User: The target is a bacterial YCII-related domain-containing protein.

Target sequence: MKKFVFLYNSEPNETPTDDVMDVWMSWFNSIAGSIVEMGNPFNGGTLVTADSSSVIPPENNPISGYTVIKAEDLDAAIAIAKTCPGKSGMQVYEAIEM

Starting binder sequence: SEREKEIKHLEKLRPEGKRKAEEKLPPEEAEEVIRIIDDLVDRAIKEGSWPLKFKIKMIISQLEQQ

Folding the sequences together gives this model.
């Protein structure tokens, strides 16, 4: 099994309603056998360079959270990702175990 | 107010989580989960944060599947 990181793209404009949260809960439960770490939503971020740092506020953060999953390969990870209820999609990266 | 309604919703998750943990888990594990839920509810109330509410709901939902 290989490890993949899901990086969820932020949804426009919204604190999720309870109904939206329930849809996501159902999805996480449906993929529970593949989850290594369910992850957490992000509370914004900070862009850091050698010379500076700048806040990425939560309302403008392109990435809203993450999950770590196990899957046989990238195609299997993508198949899981395609079932995600998020309308803005996600980015899928293999975290290569060394 | 909307804030007061949200606090009431969060406080309802406390006994729901306790009941489900005690129903589904051995006593030592249930006690630990109850402590985690209580801490998350307290933090969610203090911070006004939807991600903490989501985390609480997920813990309870995972217990229901056991």
């Amino acid at each position: 099994m290989k490890k993949f990181v899901f990086l969820y793209n932020s949804e426009p404009n919204e604190t999720p309603t309870d109904d939206v949260m329930d849809v996501w809960m159902s999805w996480f439960n449906s993929i529970a056998g593949s989850i290594v770490e369910m992850g957490n939503p992000f509370n914004g971020g900070t862009l850091v360079t050698a010379d500076s740092s700048s806040v990425i506020p939560p309302e403008n953060n392109p990435i809203s959270g993450y999950t770590v999953i196990k899957a046989e390969d990238l195609d299997a990870a993508i198949a899981i990702a395609k079932t995600c209820p998020g309308k803005s999609g996600m980015q899928v990266y293999e975290a290569i175990e060394m | 107010s909307e804030r007061e309604k949200e606090i009431k919703h969060l406080e309802k998750l406390r006994p729901e989580g306790k009941r489900k943990a005690e129903e589904k888990l051995p006593p030592e594990e249930a006690e630990e989960v109850i402590r985690i839920i209580d801490d998350l509810v307290d933090r969610a109330i203090k911070e006004g944060s939807w991600p903490l509410k989501f985390k609480i709901k997920m813990i309870i939902s995972q217990l229901e599947q056991q």

All structures and binding outcomes here are computed predictions, not laboratory measurements. What do P51L and K55N do to the binder?

Reply: Both sit in binder helix 3, where P51 rests against target P41 and K55 grazes target N40. The pair is predicted to be harmful, so the starting binder remains the parent sequence. No reliable bound arrangement emerges, and neither mutation can be singled out as the cause.

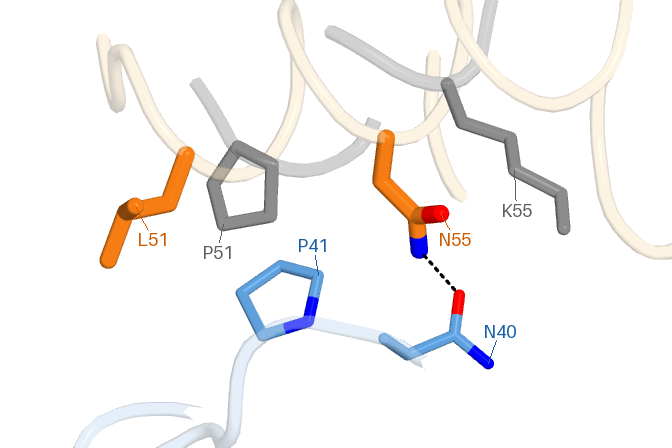
P51L and K55N beside target N40 and P41, with old side chains in gray, new ones in orange and target residues in blue. The close-ups each come from a single predicted structure, whose polar contacts are dashed; some don't hold up in repeat predictions, and the text doesn't count them.

User: What about K53F with Q65R?

Reply: In helix 3, K53 forms a salt bridge with target D18 and touches target M21, while Q65 lies against target N29. Predicted binding is weaker, and both mutations are dropped. The design's placement is uncertain, but phenylalanine cannot form a salt bridge, which may account for part of the loss.

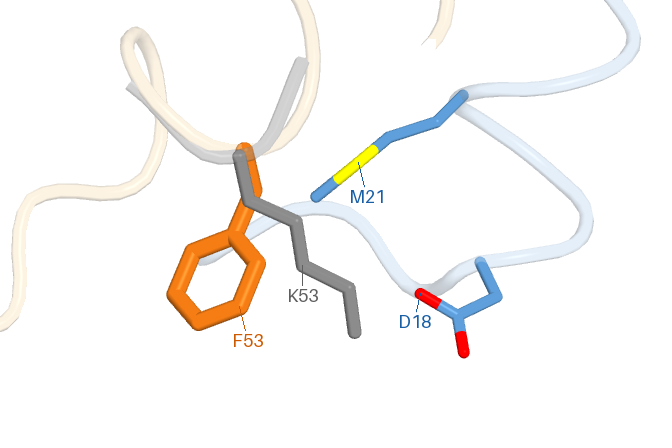
K53F with target D18 and M21, the variant overlaid on the parent's pose.

User: How does the design with F54D and Q65T fare?

Reply: F54, in helix 3, nestles among target M21, W24, M25 and F28, and Q65 meets target N29. Predicted affinity decreases sharply, so the parent sequence stays. There is no dependable model of this complex. Putting a charged aspartate into a hydrophobic patch is probably costly, though Q65T may contribute.

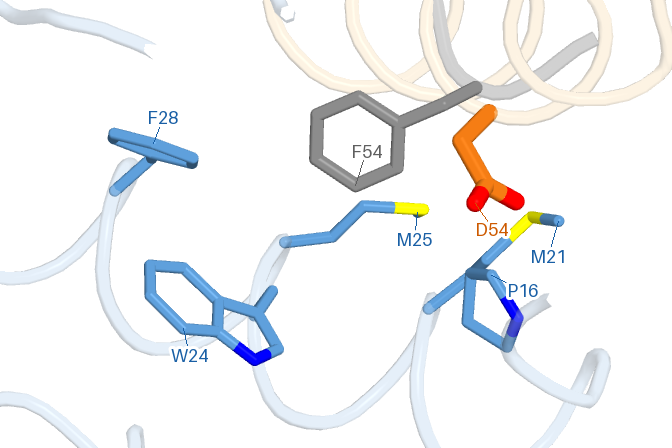
F54D overlaid on the parent's pose, with target P16, M21, W24, M25 and F28.

User: And H9K together with S61A?

Reply: H9, in helix 1, has no stable contact with the target, while S61, in helix 3, hydrogen-bonds to target N29. The predicted effect is strongly positive, and this design becomes the parent sequence.

K9 forms a salt bridge with target D18, and A61 gives up the hydrogen bond to sit against target M25. Target P41 now touches binder F54, K55 and M58 instead of P51. The added charge pair and the rearranged nonpolar packing are both plausible causes, but their shares cannot be separated.

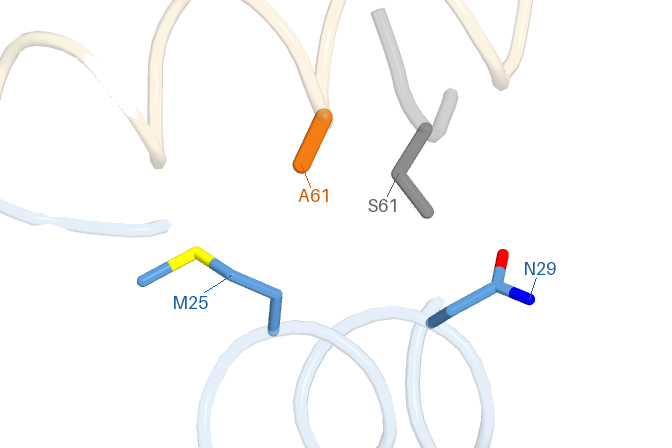
S61A with target M25 and N29.

User: What happens with E6K?

Reply: E6, in helix 1, lies close to target D18, another negative charge. The mutation is predicted to be harmful and is not kept. K6 finds no lasting partner on the target. Removing a repulsion would ordinarily help, so the contacts do not explain this result.

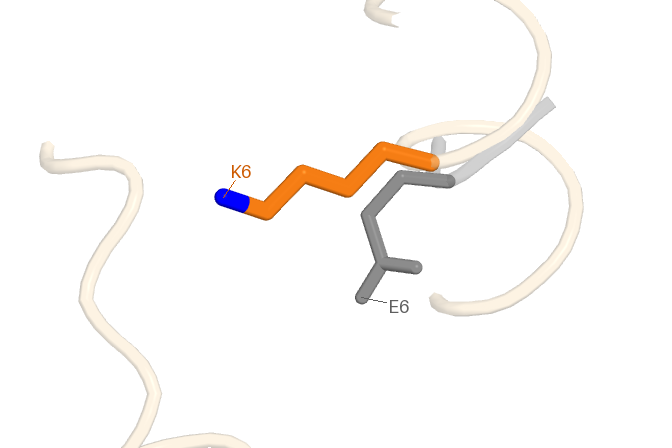
E6K, with no target residue near enough to be drawn.

User: What does M58Y do?

Reply: M58 reaches from helix 3 to target M25, F28, M38 and P41. Predicted binding is much weaker, so methionine stays. The design cannot be placed on the target with confidence. A flexible methionine may fit this nonpolar space in a way that a rigid, hydroxyl-bearing ring cannot.

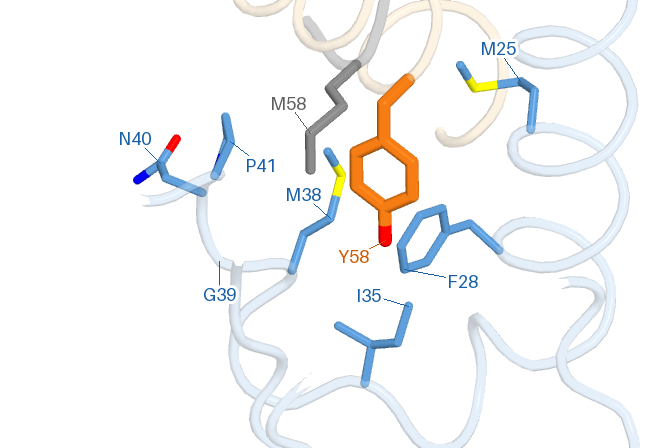
M58Y with target M25, F28, M38, P41 and neighboring residues.

User: How about E47G?

Reply: E47, in helix 2, only brushes target N43. Predicted affinity is essentially unchanged, and the parent sequence is retained. G47 makes no steady contact, and target P41 touches binder P51 in place of M58. The glutamate seems to add little to the interface.

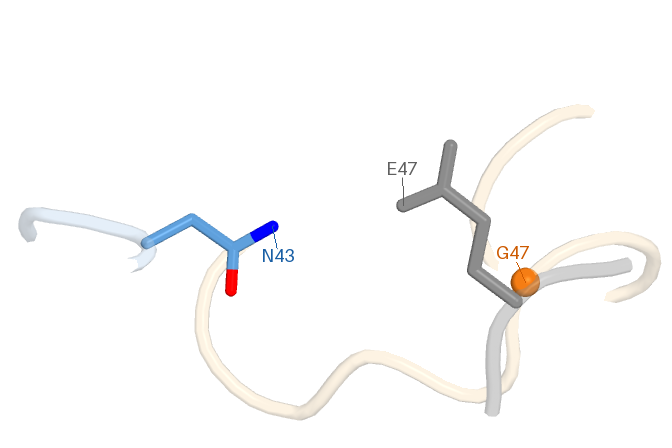
E47G beside target N43.

User: What is the effect of L52F?

Reply: L52 is in helix 3 and has no consistent contact with the target. Predicted affinity increases, so L52F joins the parent sequence. F52 lies against target N43, while binder W50 gains target S64, and target P41 switches from binder M58 to P51. The larger ring probably reaches a surface that leucine leaves uncovered.

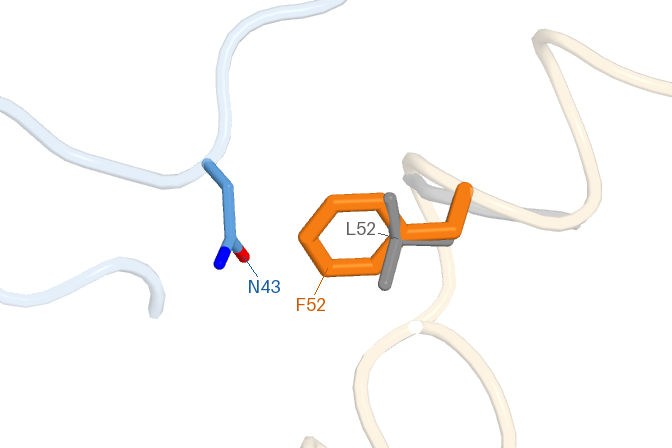
L52F beside target N43.

User: What if A61 is replaced through A61N?

Reply: A61, in helix 3, touches target M25. The mutation is predicted to be helpful and is carried forward. N61 keeps that contact and adds a hydrogen bond to target N29, combining what alanine and serine each do alone. That apparently outweighs the losses elsewhere: binder S49 and P51 let go of target N43, and M58 leaves target F28.

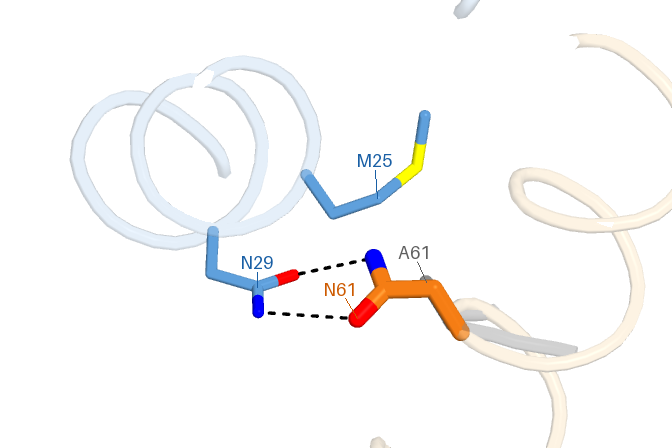
A61N with target M25 and N29.

User: How do F52I and F54I perform together?

Reply: In helix 3, F52 covers target N43, and F54 contacts target M21, W24, M25, F28 and P41. The predicted effect is strongly negative, so both phenylalanines remain. No trustworthy pose is available. Isoleucine is hydrophobic but lacks a broad, flat ring, which could matter at either position.

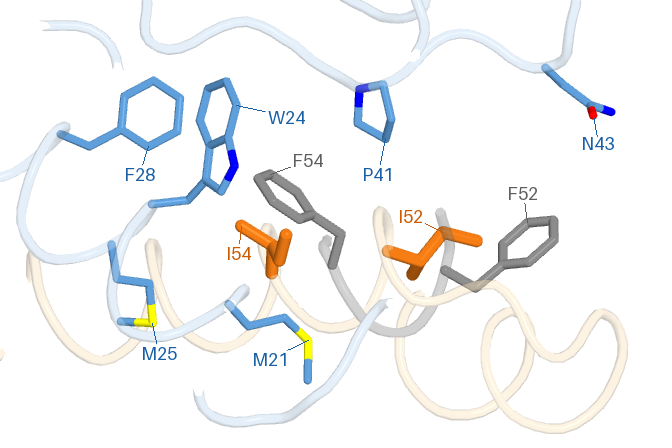
F52I and F54I with target M21, W24, M25, F28, P41 and N43.

User: What about K57Q?

Reply: K57, in helix 3, runs along target D18, M21 and M25 and forms a salt bridge with target D22. Predicted binding is weaker, and lysine is kept. Q57 touches only target M25, and binder W50 loses target M21. Lysine likely serves twice here, with its hydrocarbon stem against the methionines and its charged tip at the aspartate.

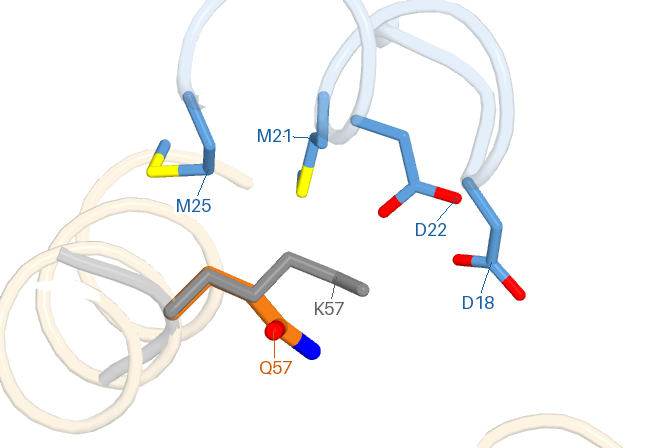
K57Q with target D18, M21, D22 and M25.

User: What does E64D do?

Reply: Binder E64, near the end of helix 3, has no persistent target contact. The mutation is predicted to be harmless, but it offers no gain and is not adopted. D64 also stays clear of the target, which probably explains the tolerance, although binder P51 loses its contact with target P41.

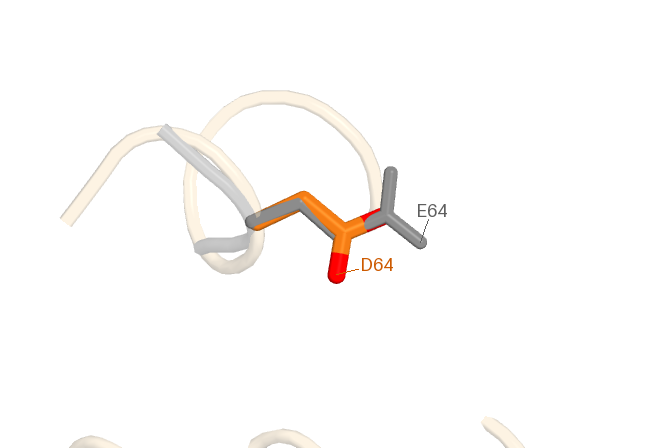
E64D, with no target residue close enough to show.

User: And Q65N?

Reply: Q65, at the end of helix 3, leans on target N29. The predicted effect is neutral, so the parent sequence keeps glutamine. N65 hydrogen-bonds to that same residue, suggesting that the shorter amide exchanges one modest interaction for another of similar value.

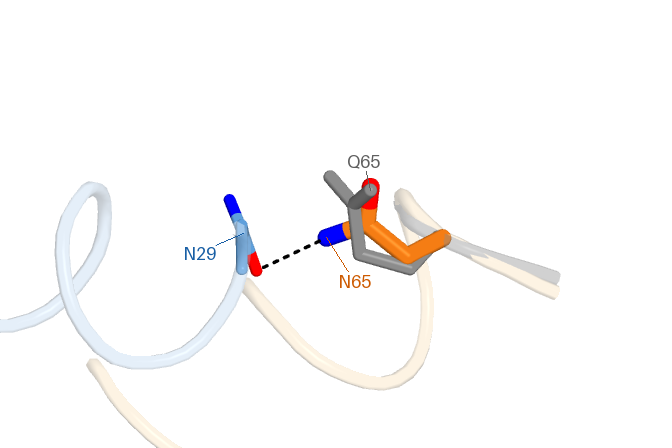
Q65N beside target N29.

User: What does F54I do alone?

Reply: The F54 ring sits among target M21, W24, M25, F28 and P41. Predicted affinity decreases greatly, and the mutation is discarded. The bound arrangement is again uncertain, but this design shows that F54I suffices for a large predicted loss even with F52 intact. The site probably needs the size and shape of the ring as well as its hydrophobicity.

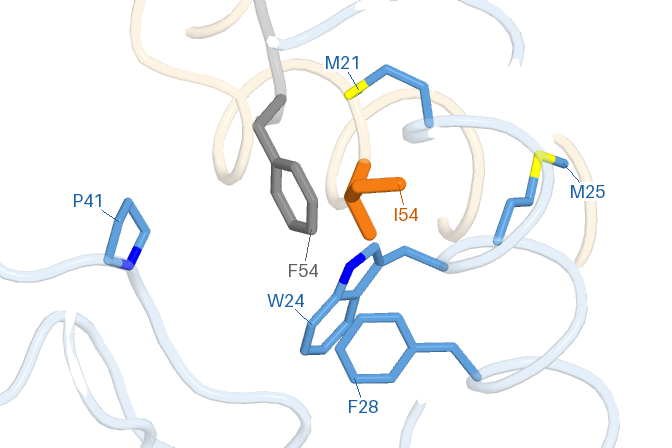
F54I with target M21, W24, M25, F28 and P41.

User: How does P51V with K57I turn out?

Reply: In helix 3, P51 touches target P41, while K57 pairs with target D22 and lies along target D18, M21 and M25. The predicted effect is negative, and neither mutation is kept.

V51 contacts target P41 and N43, and I57 retains the two methionines but loses both aspartates. Binder Q62 gains target M38, while W50 loses target S64. As with K57Q, the missing salt bridge is a likely cause, though the role of P51V is unresolved.

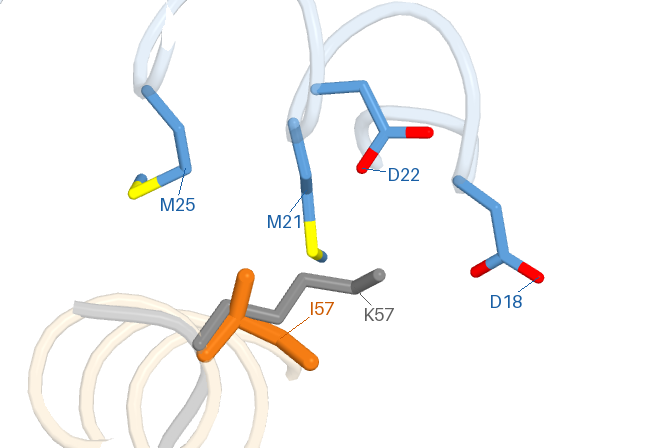
K57I with target D18, M21, D22 and M25.

User: What about W50F with K55N?

Reply: W50, early in helix 3, spans target T15, P16, M21 and S64. K55 hydrogen-bonds to target N40 and rests on target P41. Together the mutations are predicted to be very harmful, so the parent sequence stands.

F50 reaches only target P16, and N55 keeps target P41 without the hydrogen bond. Binder P51 and Q62 pick up target N43 and M38, respectively. Both replacements are smaller, so lost reach is a reasonable explanation, but neither is tested alone.

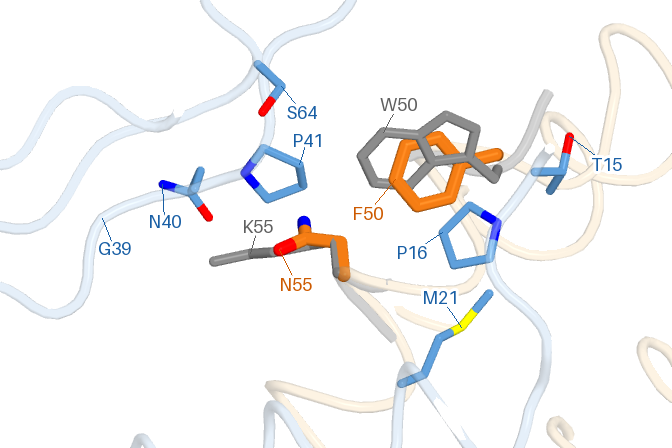
W50F and K55N with target T15, P16, M21, G39, N40, P41 and S64.

User: And E47K with N61I?

Reply: E47, in helix 2, skims target N43, while N61, in helix 3, touches target M25 and hydrogen-bonds to target N29. Predicted affinity decreases, and the pair is left out.

K47 has no stable contact, and I61 settles against target M25, F28 and M38. Binder S49 gains a hydrogen bond to target N43, and binder M58 and Q62 gain target F28 and M38, respectively. However, both binder position 61 and Q65 lose target N29. That loss may outweigh the extra packing, although the charge reversal at 47 could also matter.

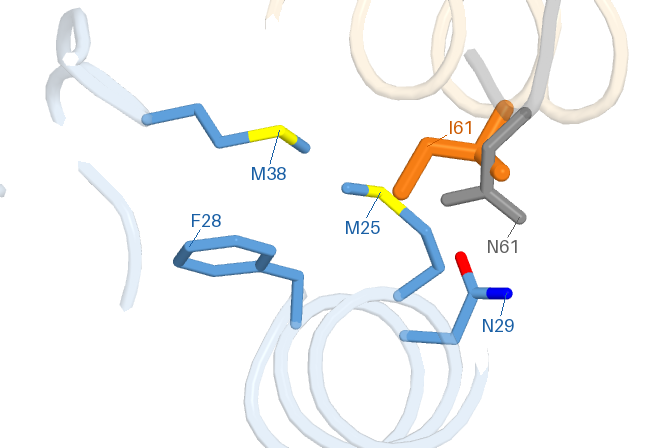
N61I with target M25, F28, N29 and M38.

User: Which design is best overall?

Reply: It is the one carrying H9K, L52F and S61N, the last reached by way of alanine. Its predicted binding is much stronger than that of the starting binder, and its interface is modelled with confidence.

Final binder sequence: SEREKEIKKLEKLRPEGKRKAEEKLPPEEAEEVIRIIDDLVDRAIKEGSWPFKFKIKMIINQLEQQ

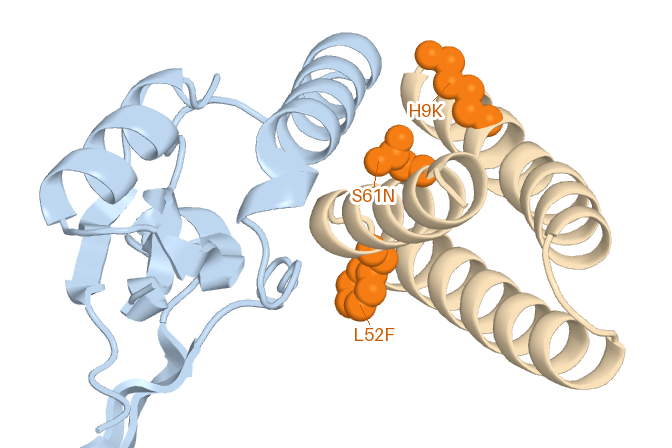
The whole final complex, with the target in pale blue, the binder in pale orange and side chains that differ from the start as orange spheres.

User: What does this target want from a binder?

Reply: The predictions favor a helix with a closely fitted hydrophobic center. That means phenylalanine at binder position 54 against target M21, W24, M25, F28 and P41, and a flexible methionine at 58 beside target M25 and M38. Phenylalanine at 52 extends the interface to target N43. A broad tryptophan at 50 and a lysine at 55 also appear useful, though that evidence comes from paired mutations.

Around this center, they favor lysine at binder position 57 for target D22, and probably lysines at 9 and 53 for target D18. At binder position 61, they prefer asparagine, which can touch target M25 while hydrogen-bonding to target N29. Binder positions 47, 64 and 65 tolerate the single mutations tried.

The predictions argue against replacing the ring at 54 with a branched or charged side chain, putting tyrosine at 58, or removing the positive charge at 57. Nor do they reward every added lysine, as E6K shows: the favored ones each have a partner on the target within reach.